Interviewer: The target is bacterial phosphoribosylglycinamide formyltransferase, with this sequence: MKIAVLLSGSGRTLDNFHEKIAAGLLNASIEVVVSNVVSALGLTKARQYGYPAFPSRSNKETNDILSNYDVELVCLAGYLKLYKPLPQWARRVLNIHPALIPSFCGPGYYGMHVHRAVLKRGVKVSGCTVHFANEVYDEGPIVVQQCVPVFDDDSPETIAGRVFDSECIAYPEAINLIAEKGVDYYWRNLS

The starting minibinder is: RLSLRQEFEILYKNNVTLEEFKEFIRKMFKKNGYDEQDQKEDMGIFVQKWLWFVEDKKEEEAEQ

Computed backbone of the complex, before any changes:
């Protein structure tokens, strides 16, 4: 599976993808890395890993950059902008959310707010969700969900760490499943 | 329920000012029960997302 990685920050997910590819646990090749933040550490890491890596000032520039590469999936990896894909990627944008959709999702549910909401509500199970996303289907088909326990003595920070560990398993697994079953398989029930 | 992108499209079409955008975000904070410290930190994040969105929209319109 030929992927693009869009990021705005440190590149923790990029690091995981690189590690999992080297270990044979992610059957993908990273064709290009793009960030809307010129100083993002993730861009520096991408270049150190040997991937083509570019800053981008606009959604149009991002899509122009992606068009120079053979990209089959656009993976959002801590990307803080609202990405608008070209038609060829309309059903090929992948995102990860640090909760079990449909719970704790929607406007305002991002980063630590998710984990604070989990604790406030008192749920005993949390996790992450890898799903397709685009302008038409902001929360498109779910590919993988990974559960983690929520303990009585958890803080938002300890939940965040446990969830991130599960993301590191779930995101590569979702990409491998899409490579095996095809993108159209996951969109078959949305009509 | 509208996505964040759908809300931003509506706000852009209505030519809202930055202060009007901030008021929309404050209403969302209140609805979601954000505390005072979270509201201060998160307003900057949403303003940045909005400015990026507006810049993209203007570039898109200029290229048409």
């Amino acid at each position: 599976m030929k992927i693009a990685v869009l990021l705005s920050g440190s590149g923790r997910t990029l690091d995981n993808f690189h590690e999992k590819i080297a270990a044979g646990l992610l059957n993908a090749s990273i064709e290009v890395v793009v960030s809307n933040v010129v100083s993002a550490l993730g861009l520096t890491k991408a270049r150190q890993y040997g991937y083509p890596a570019f800053p981008s000032r606009s959604n149009k520039e991002t899509n122009d950059i992606l068009s120079n590469y053979d990209v089959e999936l656009v993976c959002l990896a801590g990307y803080l902008k609202l990405y608008k894909p070209l038609p060829q990627w309309a059903r090929r944008v992948l995102n990860i959310h640090p909760a079990l959709i449909p719970s704790f999702c929607g406007p305002g549910y991002y980063g630590m707010h998710v984990h604070r909401a989990v604790l406030k509500r008192g749920v005993k199970v949390s996790g992450c969700t890898v799903h397709f996303a685009n302008e038409v289907y902001d929360e498109g088909p779910i590919v993988v969900q990974q559960c983690v326990p929520v303990f009585d003595d958890d803080s938002p920070e300890t939940i965040a760490g446990r969830v991130f560990d599960s993301e590191c398993i779930a995101y590569p697994e979702a990409i491998n499943l899409i490579a095996e079953k095809g993108v159209d398989y996951y969109w078959r029930n949305l009509s | 329920r509208l996505s964040l992108r759908q809300e931003f499209e509506i706000l852009y079409k209505n030519n809202v000012t930055l202060e009007e955008f901030k008021e929309f975000i404050r209403k969302m904070f209140k609805k979601n029960g954000y505390d005072e410290q979270d509201q201060k930190e998160d307003m900057g994040i949403f303003v940045q997302k909005w400015l990026w969105f507006v810049e993209d929209k203007k570039e898109e319109e200029a290229e048409q």

Designer: All structures and outcomes here are computed predictions, untested by experiment.

Interviewer: The first step is D56W, in the binder's third helix. What happens?

Designer: Predicted affinity is far lower. The aspartate forms a salt bridge with target K81 and a hydrogen bond to the backbone of target N59. A bulky, uncharged tryptophan probably cannot replace these, though the variant has no reliable placement to inspect. D56 stays.

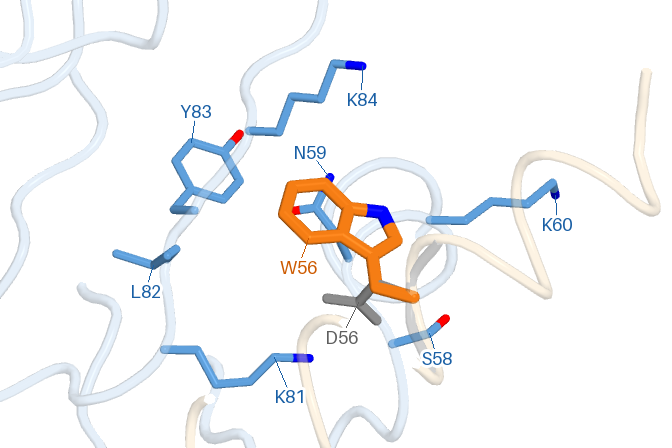
D56W is overlaid on the earlier pose near target N59 and K81, with the old side chain gray, the new one orange and target residues blue. These views use one predicted model apiece and draw its polar contacts as dashes; some don't hold up in repeat predictions, and the text doesn't count them.

Interviewer: What about D56M?

Designer: That is also a large predicted loss, and again the binder cannot be placed with confidence. Methionine is slimmer and more flexible than tryptophan, which suggests that losing the carboxylate matters beyond any problem of bulk.

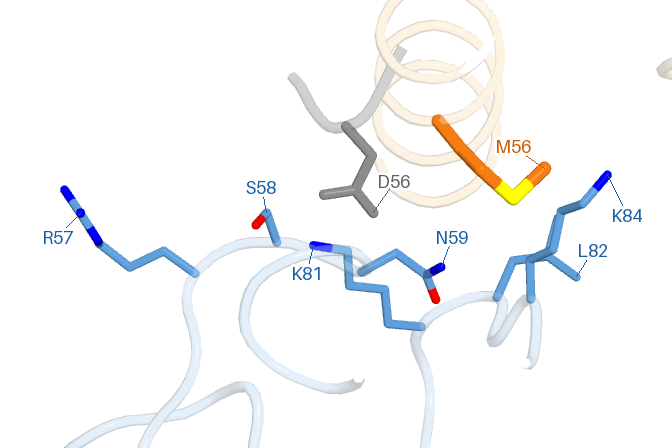
D56M is shown with target S58, N59 and K81.

Interviewer: And M28L, in the second helix?

Designer: Computed binding is about the same. Methionine rests against the target loop at P107 and G108, while leucine reaches only P107. Binder E63 gains a salt bridge to target K60, but there is no net benefit, and the starting sequence remains the working design.

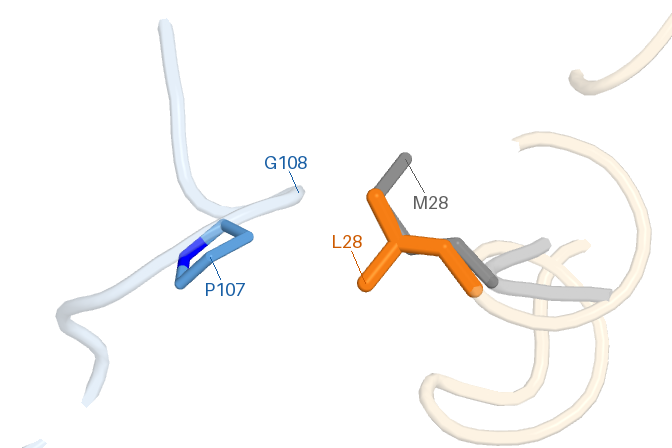
M28L is shown beside target P107 and G108.

Interviewer: What does K49M do in the third helix?

Designer: Predicted affinity increases. Lysine's hydrogen bond to the backbone of target L80 gives way to a glancing contact. Elsewhere, binder F53 meets target L82, and binder R1 hydrogen-bonds to the backbone of target C105. An uncharged side chain may be easier to accommodate near those leucines. K49M enters the working design.

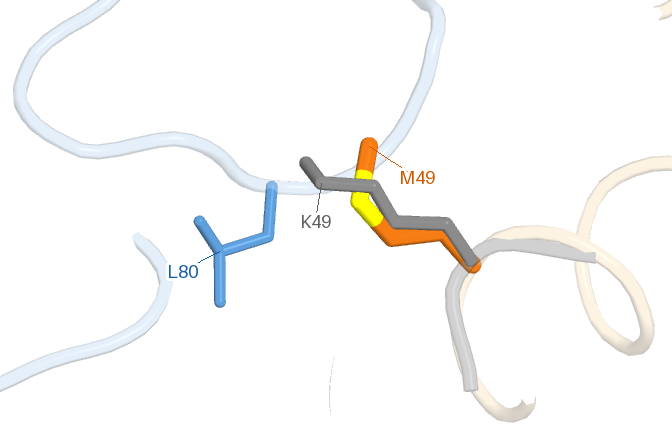
K49M is shown next to target L80.

Interviewer: With that in place, how does D56E fare?

Designer: Computed binding goes down, so D56 stays. Glutamate preserves the links to target N59 and K81 and also touches S58. However, binder D42 loses target H113, and binder R1 loses its hydrogen bond. The extra methylene may preserve local chemistry at the expense of the fit farther away.

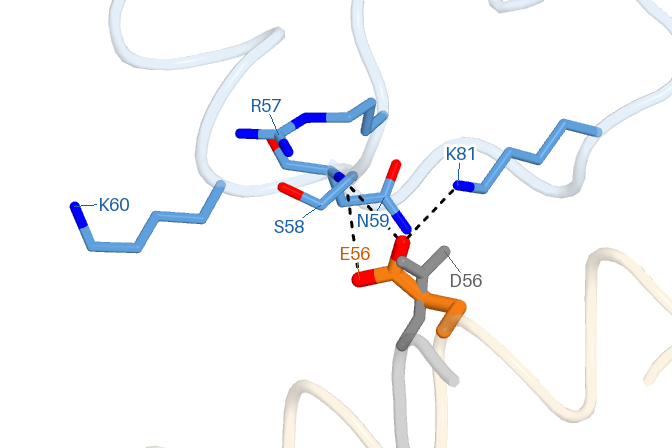
D56E is shown among target S58, N59 and K81.

Interviewer: What about R5Y, in the first helix?

Designer: It brings a predicted gain and is carried forward. Arginine has a salt bridge with target D138 and a hydrogen bond to the backbone of target Y83. Tyrosine gives those up and lies against target K84 and E135. Binder S3 trades target D138 for V136 and the E135 backbone, binder L4 meets target L82, and binder R1 loses its hydrogen bond. The benefit may come from how this whole segment settles.

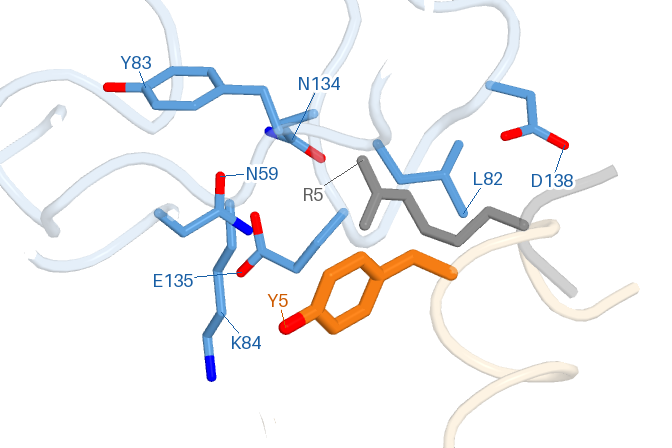
R5Y is shown with target Y83, K84, E135 and D138.

Interviewer: How does M28V compare?

Designer: Predicted affinity is essentially unchanged. Both side chains touch target P107, so a smaller hydrophobic residue seems sufficient. Binder M49 also gains contact with target L80, but the working design keeps M28.

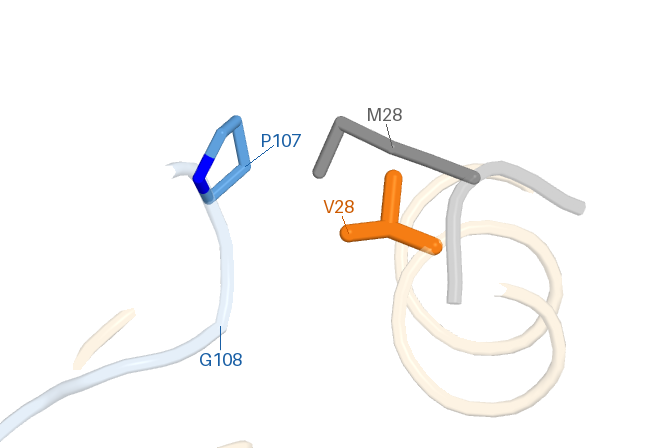
M28V is shown beside target P107 and G108.

Interviewer: And the replacement Y5S?

Designer: Computed binding goes down sharply. Where tyrosine leans on target K84 and E135, serine only grazes L82 and E135, and binder L4 loses target L82. Serine is probably too small to support this segment, and new contacts between binder D42 and target Y110 do not compensate.

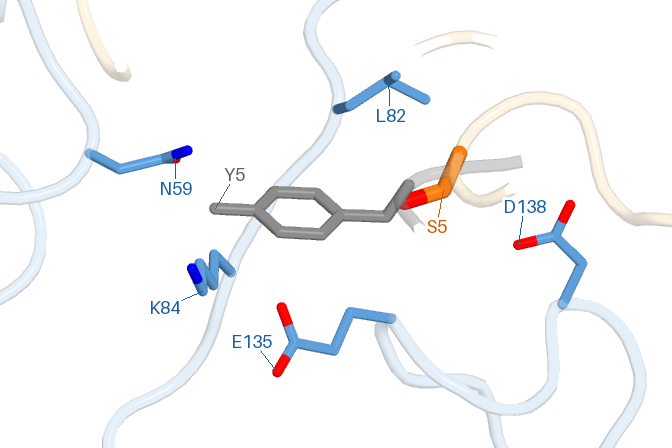
Y5S is shown with target L82, K84 and E135.

Interviewer: What happens with Y5F?

Designer: It is predicted to weaken binding greatly. The pose shifts, the ring lies against target K81 and L82, and binder S3 and L4 lose the contacts they gained with tyrosine. Binder E60 gains a salt bridge to target K84, but binder K57 brings a like charge close to that lysine. Tyrosine's hydroxyl may help position the ring, although no specific hydrogen bond explains this. Y5 stays.

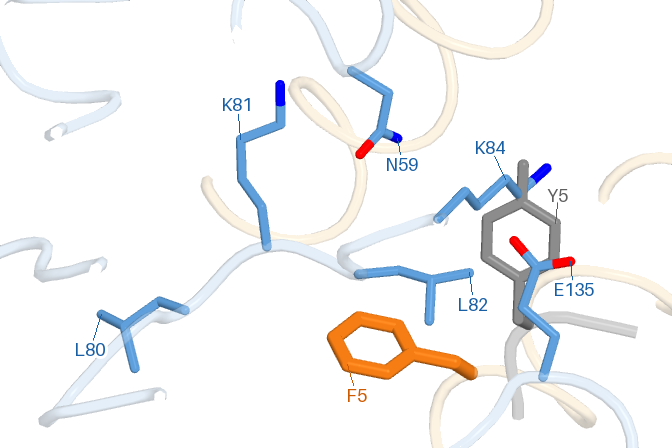
Y5F is shown with target K81, L82, K84 and E135.

Interviewer: Next door in the first helix, what does L4M do?

Designer: Computed binding holds level. Methionine keeps the contact with target L82 and the backbone hydrogen bond to target D138, and also reaches P107. That extra reach seems to add little, and L4 is retained.

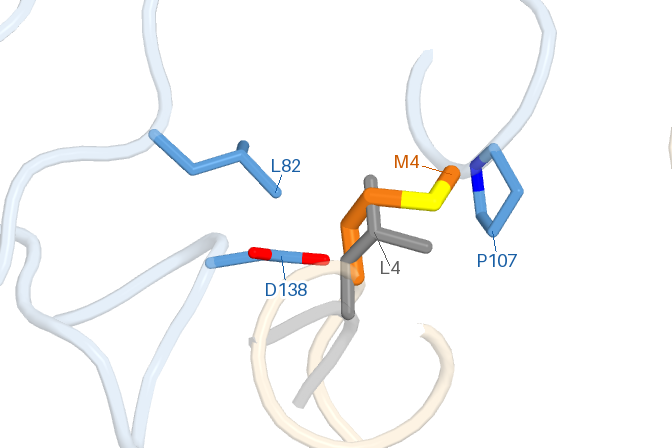
L4M is shown with target L82, P107 and D138.

Interviewer: How about L4Y/E55R, in the first and third helices?

Designer: Predicted affinity decreases steeply, and the pair is dropped. The variant has no dependable pose. Binder L4 touches target L82 while binder E55 has no steady partner, so crowding by tyrosine is plausible, but the charge reversal could also contribute.

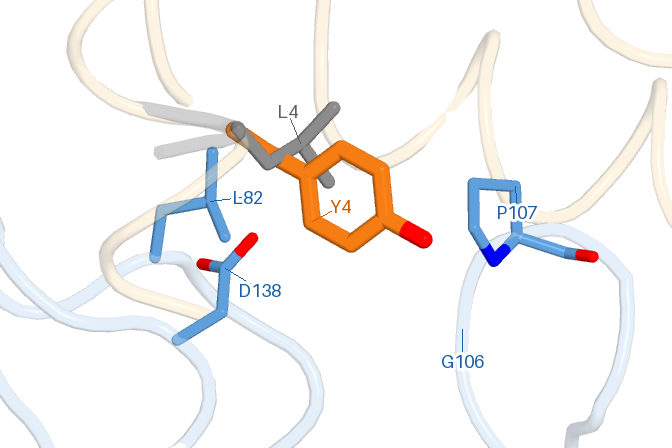
L4Y is overlaid on the earlier pose near target L82, P107 and D138.

Interviewer: And F29H/Y34S, in the second helix and the loop after it?

Designer: Together they give a large predicted loss. Both original rings cover target P107 and G108, and the tyrosine also touches Y109 and hydrogen-bonds to the P107 backbone. The replacements contact target H113 instead, the pose shifts, and binder S3 and L4 lose their hydrogen bonds. Aromatic cover of this loop may steady the binder, though the two effects cannot be separated. Neither replacement is kept.

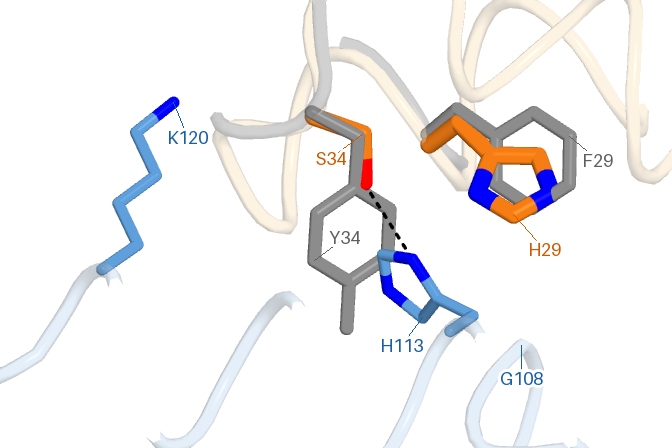
F29H/Y34S is shown near target G108, H113 and K120, with the old binder overlaid on the new pose.

Interviewer: What comes of Q6N/E63M, near opposite ends of the binder?

Designer: Predicted affinity is lower, so the working design stands. Glutamine brushes target E135 and V136, and asparagine brushes only E135. Both residues at binder position 63 touch target K60. Removing a negative charge near that lysine might hurt, but the contacts offer no clear explanation.

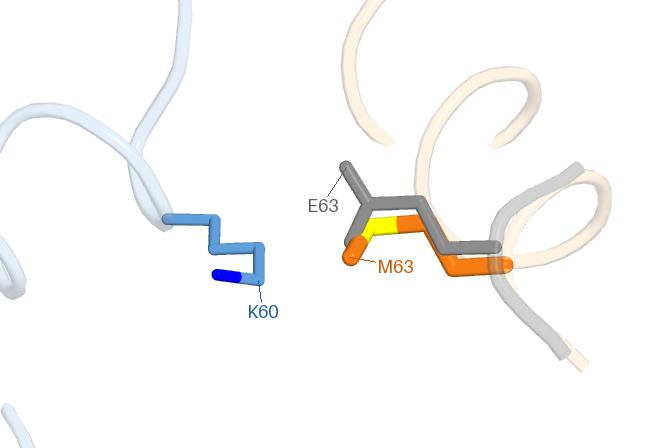
E63M is shown next to target K60.

Interviewer: What about I45L/K57M, both in the third helix?

Designer: Computed binding goes up, and both join the working design. Isoleucine touches target Y110, whereas leucine spans Y110 and L80. Binder M49 gains target L82, although binder W52 loses a backbone hydrogen bond to target K81. Position 57 has no steady contact before or after. A better hydrophobic fit is plausible, but neither replacement can be credited alone.

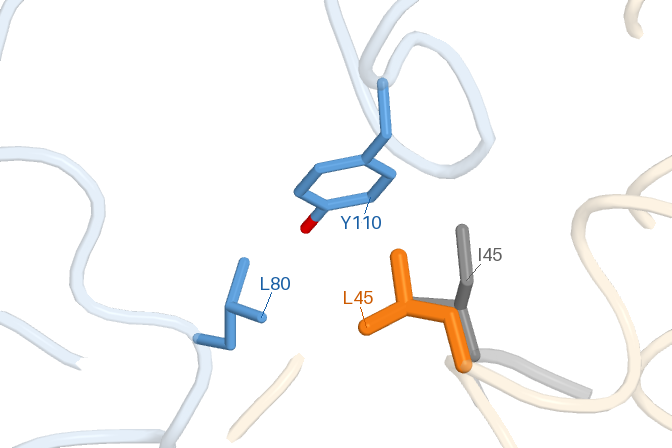
I45L is shown with target L80 and Y110.

Interviewer: How does M28F fare?

Designer: Predicted affinity is much lower, so M28 stays. Phenylalanine still touches target P107 and G108, but binder N32 loses its hydrogen bond to the P107 backbone and its contact with target Y109. Since leucine and valine are tolerated, the rigid ring may be too bulky to let N32 sit close.

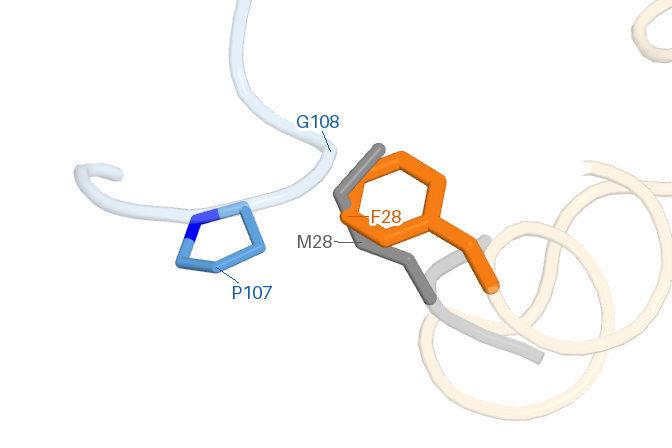
M28F is shown beside target P107 and G108.

Interviewer: And Y5V?

Designer: The predicted loss is large. Tyrosine here touches target L82, K84 and E135, while valine touches L82 and Y137. Binder S3 and L4 lose their hydrogen bonds, and L4 leaves target L82. Binder D42 gains hydrogen bonds to target Y110 and H113, apparently too little to offset the disturbed first helix. Y5 is retained.

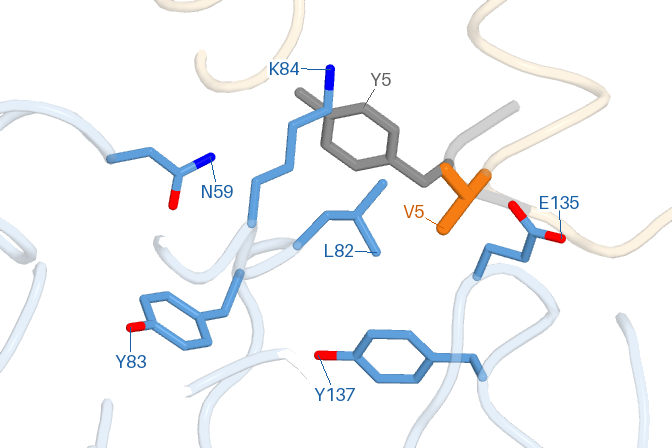
Y5V is shown with target L82, K84, E135 and Y137.

Interviewer: Which design comes out best overall?

Designer: The one carrying R5Y/I45L/K49M/K57M, with a confidently modelled interface and far higher predicted affinity than the start: RLSLYQEFEILYKNNVTLEEFKEFIRKMFKKNGYDEQDQKEDMGLFVQMWLWFVEDMKEEEAEQ

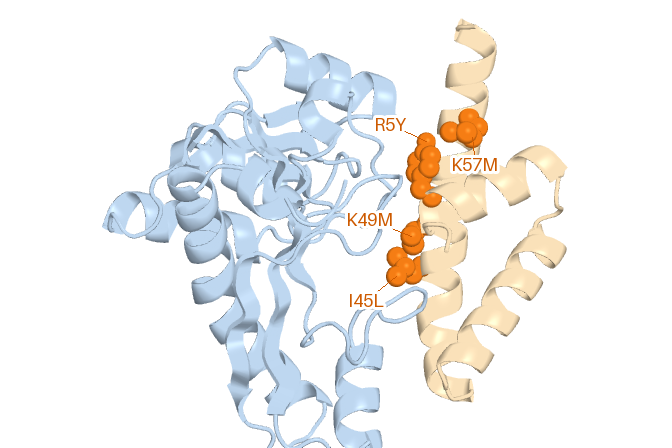
The final complex shows the target in pale blue and the binder in pale orange, with the side chains of R5Y/I45L/K49M/K57M as orange spheres.

Interviewer: What does this target want from a binder?

Designer: The predictions favor hydrophobic contact with the target's loops, flanked by well-placed polar groups. The clearest preferences are aspartate at binder position 56, facing target N59 and K81, and tyrosine at position 5, against target L82, K84 and E135.

Around target L80, L82 and Y110, they favor nonpolar side chains, supplied by binder L4, L45 and M49. Binder F8, F46 and W52 also line this surface, though they are never varied. The target's P107 to Y109 loop suits an aliphatic residue at binder position 28, with N32 and the aromatic pair F29 and Y34 preserved. Acidic binder residues meet positive target charges, D38 and E41 at R116, and E63 at K60.

The predictions argue against lengthening or neutralizing D56, shrinking Y5 or removing its hydroxyl, and putting phenylalanine at position 28. Even a replacement that keeps its own contacts can cost others elsewhere in the interface.